The target is UPF0102 protein FJW68_04660, from Actinomycetota bacterium: MIPKKILGKYGEKHACKFLLGNGYKIIENNYRCRYGEIDIIAFKDNIFYFIEVKTRQSKEFGEPEESIDLPKLKKICLAAQHYISCKNLLECDYRFDAISVIVCNNKPAFKHINNIIQ

The starting design is a 92-residue minibinder: QNNYPEGGFYDEEIHAVGGLMLVDDGDEVEVWLDVDEDYDDYEEFFKKFSKKTLKKVKKALKKELKKLEKEGVNKKAIKKIKKIIKAVKKLL

In silico complex, binder last:
Amino acid sequence: MIPKKILGKYGEKHACKFLLGNGYKIIENNYRCRYGEIDIIAFKDNIFYFIEVKTRQSKEFGEPEESIDLPKLKKICLAAQHYISCKNLLECDYRFDAISVIVCNNKPAFKHINNIIQ
Amino acid sequence: QNNYPEGGFYDEEIHAVGGLMLVDDGDEVEVWLDVDEDYDDYEEFFKKFSKKTLKKVKKALKKELKKLEKEGVNKKAIKKIKKIIKAVKKLL
Repeated sequence: MIPKKILGKYGEKHACKFLLGNGYKIIENNYRCRYGEIDIIAFKDNIFYFIEVKTRQSKEFGEPEESIDLPKLKKICLAAQHYISCKNLLECDYRFDAISVIVCNNKPAFKHINNIIQ
Repeated sequence: QNNYPEGGFYDEEIHAVGGLMLVDDGDEVEVWLDVDEDYDDYEEFFKKFSKKTLKKVKKALKKELKKLEKEGVNKKAIKKIKKIIKAVKKLL
């Protein structure tokens, strides 16, 4: 069984590798402000991406993806608004995505989920 | 159109015991350590690995040890990595 702290850090690093391999630029990791936090801020094709990384260990593949609950989504949105304001990015396009990493039978499985906040 | 993977597997294997996690991508081994877990049976854990893999694990552990010794602040991690290296060496 993998400790949750190690699994979370692995998941964040893996998400960054995926993004870099798909042409994203990593702007910032683990952005924190008084309203919340954002795991990864990335940039591609003139769009800023605010990305939540979810990592879990499972004994079986095929379990349903868990949704990010509403209070967490609200904090992500508020933190992104703070980031946009502080960096003078009000006229930029942006999106909210998630990357889900599931470790099952000693193997990671990966899913990129677009548009988790409209 | 779908511009992202629907699902996928990385070509990696993950092995963990006692606050140690090893990620093997076929070329290199990456080491992750939680120093707050106490464990004393690393030699048994390592018996399942080939000597080729154990050499990669030793290399990765020595690299991490050298980094920690240069920083000089995390004596708990240094002690734990040295213990794990000893276990790997017994099987080589």

The site spans a target helix bearing Ile6, Tyr10, His14 and several lysines, and neighbouring strands bearing Val103, Pro108 and Phe110. Binder Ile14, Met21, Val23 and Trp32 gather around target Tyr10, while binder Glu30 pairs with target Lys13. All structures and binding outcomes here are computed, and none is measured.

The first mutant changes binder tyrosine 10 to phenylalanine and tryptophan 32 to tyrosine. Binder Tyr10 rests on target His14, Pro108 and Phe110, and Trp32 on target Ile6, Lys9, Tyr10 and Lys13. How does the modelled affinity compare with the starting design's?

Prediction: It is higher, and both changes are kept. Phe10 gives up target His14 and Tyr32 gives up target Lys13, but their other contacts remain. Smaller side chains may fit better, though neither change is tested alone.

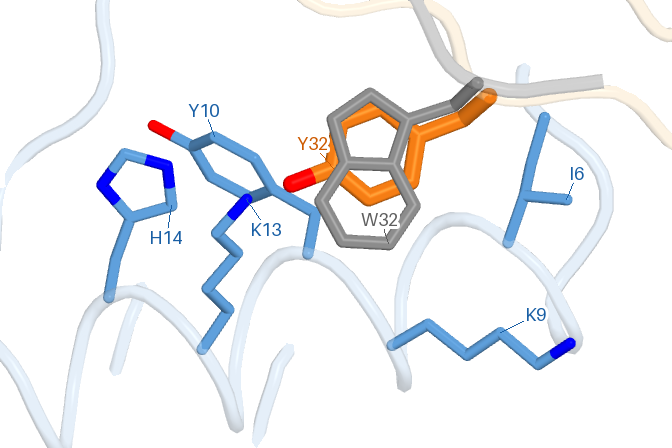
Tryptophan 32 to tyrosine beside target Ile6, Lys9, Tyr10 and Lys13, with the old side chain gray, the new one orange and the target's residues blue. In every panel, a dashed line is a polar contact in that particular model; the discussion ignores those that don't recur across predictions.

Binder Glu12 hydrogen-bonds to target Tyr10 and His14, and Glu30 forms salt bridges with target Lys13 and Lys17. Does changing glutamate 12 to alanine and glutamate 30 to aspartate give a weaker or stronger predicted partner?

Prediction: Weaker than the best design so far, with no reliable placement on the target. The shorter aspartate may struggle to reach the lysines, although alanine also removes hydrogen-bonding groups.

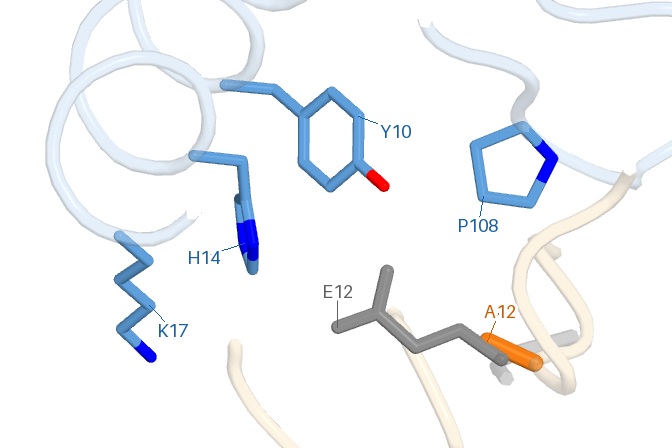
Glutamate 12 to alanine, near target Tyr10, His14 and Pro108.

Binder Asp34 sits in a loop against target Pro3. How would changing aspartate 34 to glutamate affect the interaction?

Prediction: It would likely make little difference, and the mutant is set aside. The longer side chain also reaches target Ile6, and binder Glu13 pairs with target Lys107, but binder Glu37 leaves Pro3.

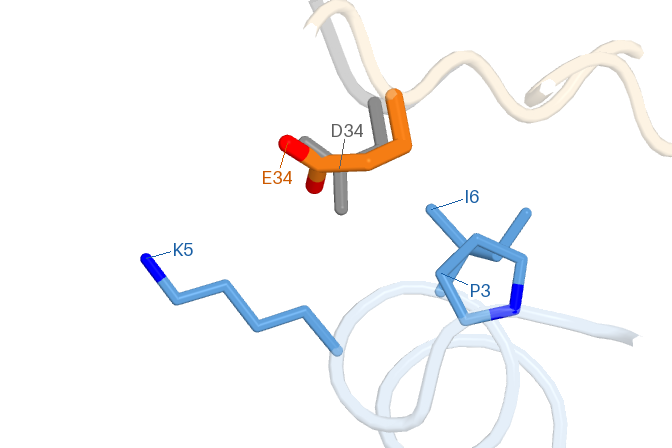
Aspartate 34 to glutamate, near target Pro3, Lys5 and Ile6.

Now take phenylalanine 10 to leucine, glutamate 13 to aspartate and tyrosine 32 to glutamine. Binder Phe10 contacts target Pro108 and Phe110, Glu13 grazes target Asn106, and Tyr32 lies along the target helix. How does this mutant compare with the best design so far?

Prediction: It falls short, and its bound position is uncertain. Losing both aromatic rings plausibly costs packing surface, but the changes cannot be separated.

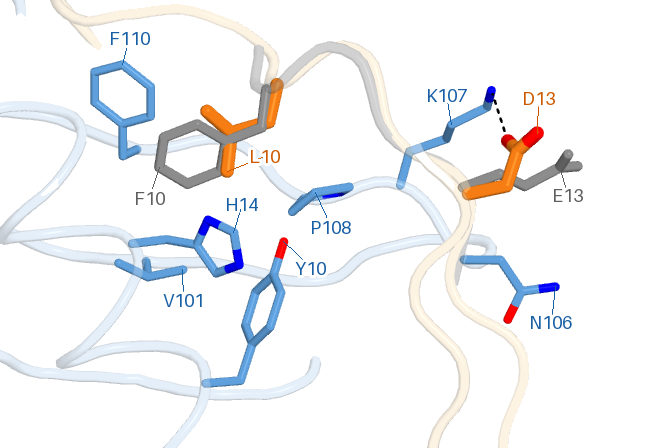
Phenylalanine 10 to leucine and glutamate 13 to aspartate, near target Asn106, Pro108 and Phe110.

Binder Asp11 has no stable target contact, Leu33 brushes target Ile6, and Asp34 meets target Pro3. With aspartate 11 to glycine, leucine 33 to phenylalanine and aspartate 34 to glutamate, is binding expected to be weaker or stronger?

Prediction: Stronger, it appears, and all three carry forward. Glu34 now lies against target Lys5, while Gly11 and Phe33 gain no contacts. Since Glu34 alone is neutral, loop flexibility or packing within the binder may contribute.

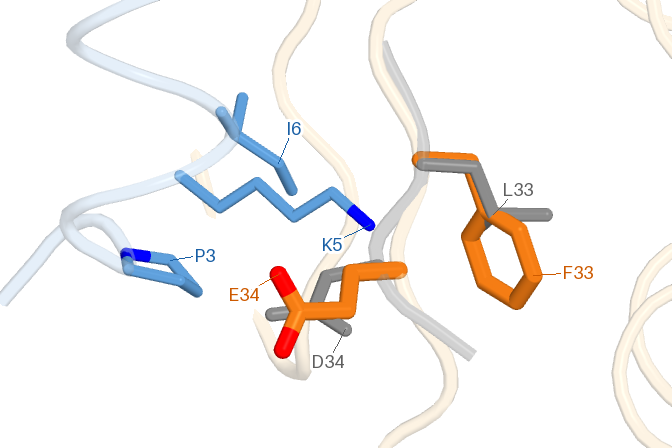
Aspartate 34 to glutamate and leucine 33 to phenylalanine, near target Pro3, Lys5 and Ile6.

Binder Phe10 touches target Phe110, Glu30 engages target Lys13, His14 and Lys17, and Glu34 meets target Lys5. What would phenylalanine 10 to threonine, glutamate 30 to histidine and glutamate 34 to glutamine do to the interaction?

Prediction: They would weaken it greatly, leaving no dependable pose. A likely cause is the combined loss of an aromatic ring and of negative charges facing a lysine-rich helix.

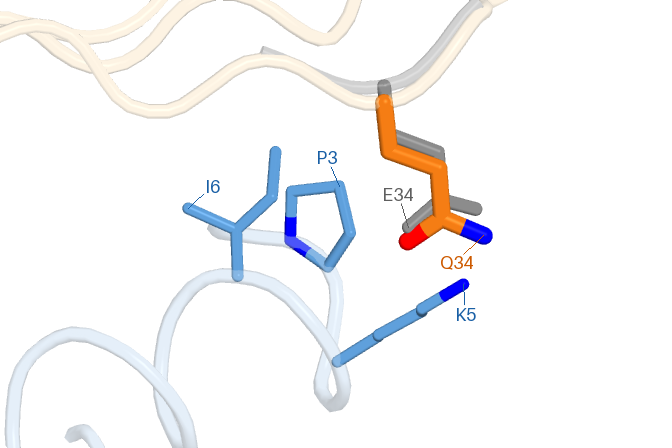
Glutamate 34 to glutamine near target Pro3, Lys5 and Ile6, with the mutant laid onto the earlier design's pose.

Binder Ile14, on a strand, nestles among target Tyr10, Val103, Asn106 and Pro108, while Gly19 skims target Pro3 and Ile6. How does the mutant with isoleucine 14 to leucine and glycine 19 to alanine compare in computed affinity?

Prediction: It trails the best design so far, despite new contacts elsewhere. Leu14 keeps a backbone hydrogen bond to target Asn106 but trades Pro108 for Ile2. Isoleucine's shape may suit this patch better, though Ala19 could also matter.

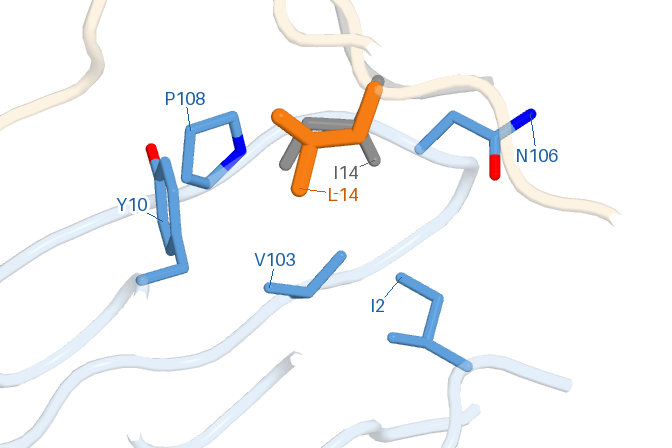
Isoleucine 14 to leucine, among target Ile2, Tyr10, Val103 and Pro108.

Binder Glu12, in a loop, hydrogen-bonds to target Tyr10 and leans on Pro108. Does glutamate 12 to glycine make a weaker or stronger modelled partner?

Prediction: Apparently stronger, so this change stays. Gly12 hardly reaches Pro108, but the backbone of binder Gly11 now bonds to target Tyr10, binder Phe10 reaches target Phe18, and binder Glu30 settles against target Lys13. Glycine probably lets the loop seat its neighbours better.

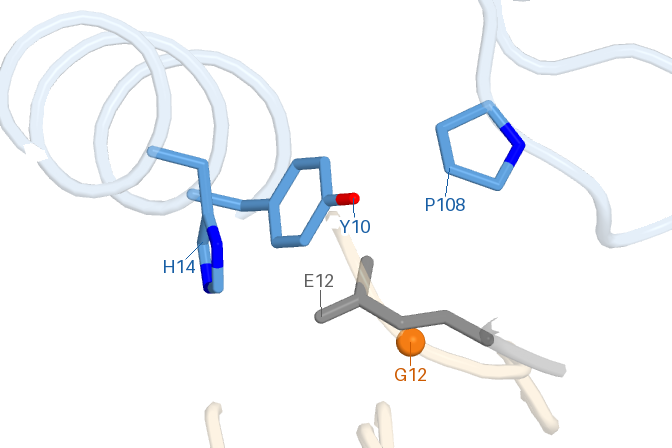
Glutamate 12 to glycine, near target Tyr10, His14 and Pro108.

Binder Ile14 and Tyr32 both contact target Tyr10, while Lys89, in a binder helix, has no lasting target contact. How would isoleucine 14 to valine, tyrosine 32 to phenylalanine and lysine 89 to glutamate alter the interaction?

Prediction: They would weaken it. The binder shifts, and although Phe32 adds target Lys13, Val14 loses target Tyr10 and the contacts gained with Gly12 disappear. Valine may be too short to bridge the target's helix and strands.

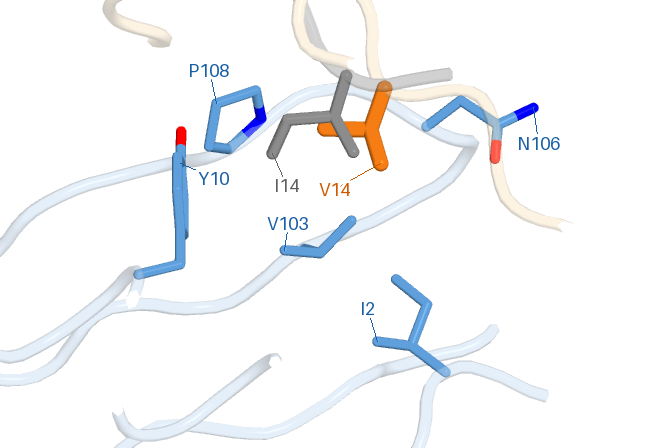
Isoleucine 14 to valine, among target Tyr10, Val103, Asn106 and Pro108.

Neither Asn2 nor Tyr4, on the binder's first strand, touches the target consistently. How does the mutant with asparagine 2 to glutamine and tyrosine 4 to glutamine compare with the best design so far?

Prediction: It does worse. Gln2 merely grazes target Asn115, and Gln4 target His112 and Asn114. These light touches may not repay the loss of binder Gly11's bond to target Tyr10.

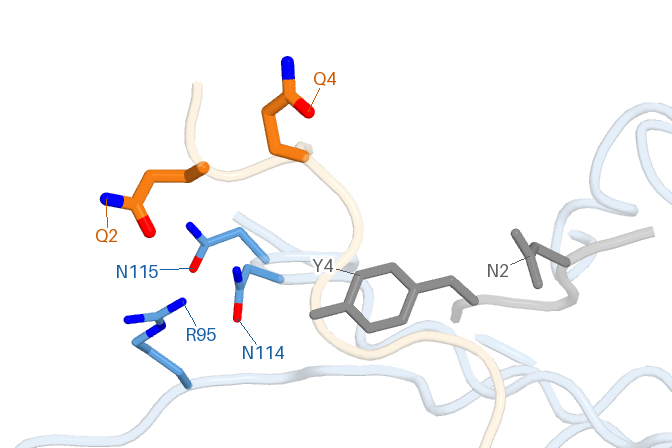
Tyrosine 4 to glutamine and asparagine 2 to glutamine near target Asn114 and Asn115, with the old binder laid onto the new pose.

Binder Gln1, like Asn2, lacks a steady target contact. With glutamine 1 to arginine and asparagine 2 to glutamine, is predicted binding weaker or stronger?

Prediction: Weaker, it seems. Gln2 rests on target Lys111, which Arg1 brushes, but binder Phe10 leaves target Phe18 and binder Gly11 loses its hydrogen bond. Contacts at the chain's tip may come at the loop's expense.

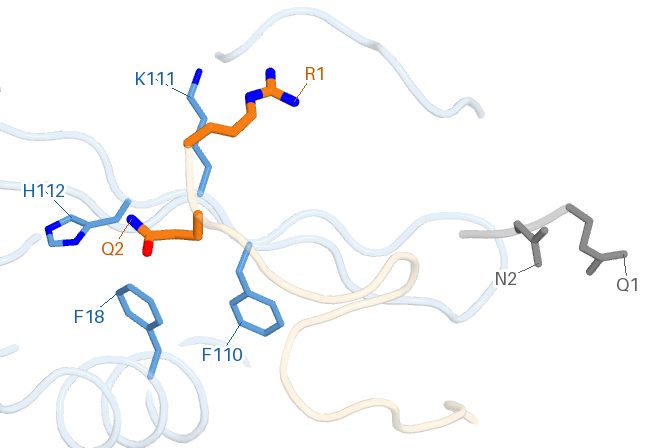
Asparagine 2 to glutamine and glutamine 1 to arginine near target Lys111 and His112, with the old binder laid onto the new pose.

Next come asparagine 2 to glutamine, phenylalanine 9 to asparagine and glycine 72 to aspartate, all at binder positions now without stable target contacts. How would the interaction respond?

Prediction: It would strengthen, and all three are kept. Gln2 lightly touches target Lys111, His112 and Asn114, while the binder's loop residues Asn9 and Asp72 find no steady partner. The contacts do not explain the gain.

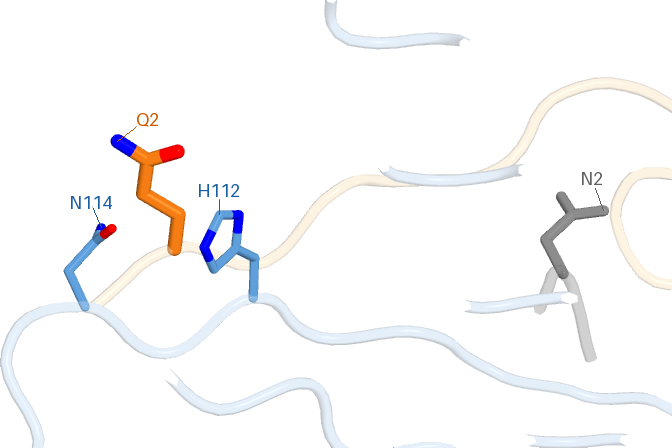
Asparagine 2 to glutamine near target His112 and Asn114, with the old binder laid onto the new pose.

Binder Gln1 now rests on target Ile113, while Asp41 makes no regular target contact. How does expected affinity compare after glutamine 1 to arginine and aspartate 41 to asparagine?

Prediction: It closely matches that of the best design so far, which stays. Arg1 meets target Lys111 instead and binder Gln2 settles on target His112, apparently an even trade.

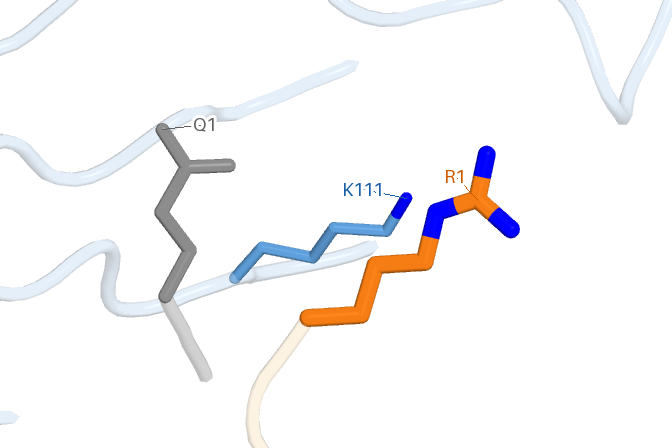
Glutamine 1 to arginine near target Lys111, with the old binder laid onto the new pose.

Binder Glu6, in a loop, does not consistently reach the target, Tyr32 covers target Ile6, Lys9 and Tyr10, and Glu34 grazes target Pro3, Lys5 and Ile6. Do glutamate 6 to tyrosine, tyrosine 32 to phenylalanine and glutamate 34 to asparagine make a weaker or stronger computed partner?

Prediction: Much weaker, it appears. Phe32 adds target Lys13, Asn34 rests on target Ile6 and binder Tyr6 finds no lasting partner, so the contacts do not explain the drop. Losing negative charge or the hydroxyl of Tyr32 may matter.

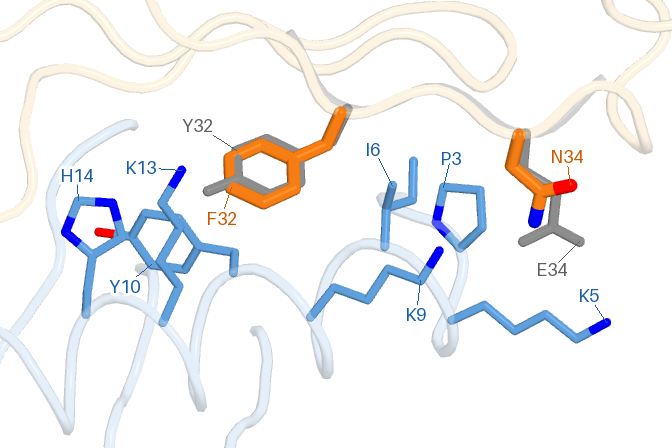
Tyrosine 32 to phenylalanine and glutamate 34 to asparagine, near target Ile6, Lys9 and Lys13.

Binder Gln1 and Tyr4 lie against target Ile113 and His112, respectively. How would glutamine 1 to arginine and tyrosine 4 to glutamine change the interaction?

Prediction: They would likely leave it about the same, and they are not kept. Arg1 skims target Asn114, and Gln4 the area around target Phe18 and Phe110. The packing they replace seems dispensable.

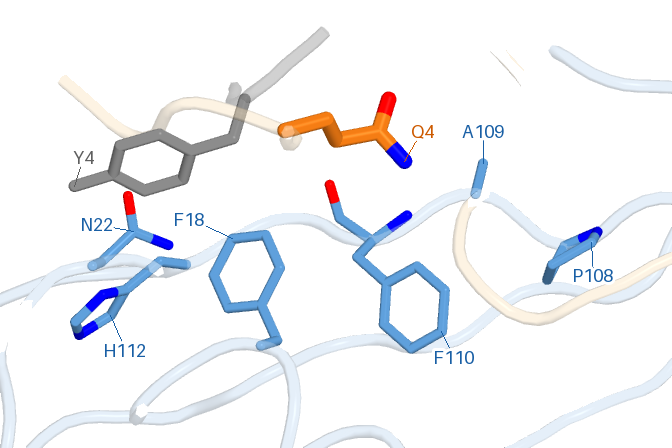
Tyrosine 4 to glutamine, near target Phe18, Phe110 and His112.

Binder Val23 touches target Tyr10, Glu30 engages target Lys13, His14 and Lys17, and Phe33 brushes target Ile6. How does the mutant with valine 23 to isoleucine, glutamate 30 to tyrosine and phenylalanine 33 to leucine compare with the best design so far?

Prediction: It falls far short, with no trustworthy pose. A likely reason is that tyrosine cannot replace glutamate's salt bridges, though the other changes may contribute.

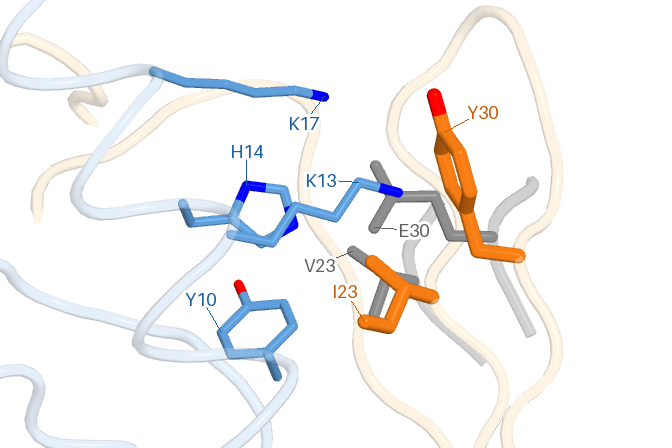
Glutamate 30 to tyrosine and valine 23 to isoleucine, near target Tyr10, Lys13, His14 and Lys17.

The best design overall, predicted to bind far better than the start, is: QQNYPEGGNFGGEIHAVGGLMLVDDGDEVEVYFEVDEDYDDYEEFFKKFSKKTLKKVKKALKKELKKLEKEDVNKKAIKKIKKIIKAVKKLL

It differs from the start by carrying Gln2, Asn9, Phe10, Gly11, Gly12, Tyr32, Phe33, Glu34 and Asp72.

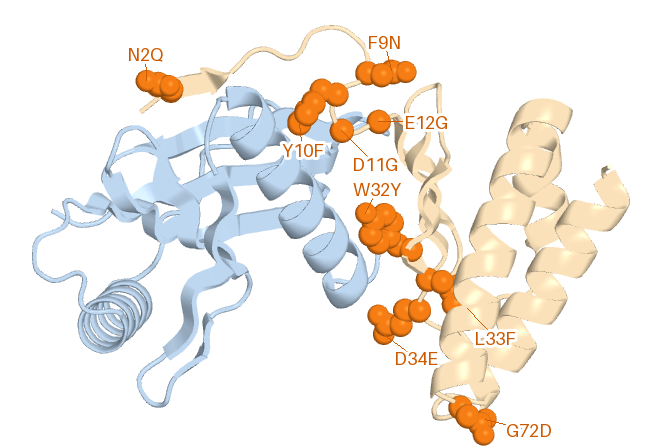
The final complex, with the target pale blue, the binder pale orange and side chains that differ from the start as orange spheres.

The predictions favor a binder that surrounds target Tyr10 with the nonpolar Ile14, Met21 and Val23 and the aromatic Tyr32, and offers a long, acidic Glu30 to target Lys13, His14 and Lys17. They also favor an aromatic Phe10 against target Phe18 and Phe110, followed by flexible glycines at binder positions 11 and 12. They argue against replacing binder Glu30, Ile14, Phe10 or Tyr32: every such mutant fares worse, though each also carries other changes.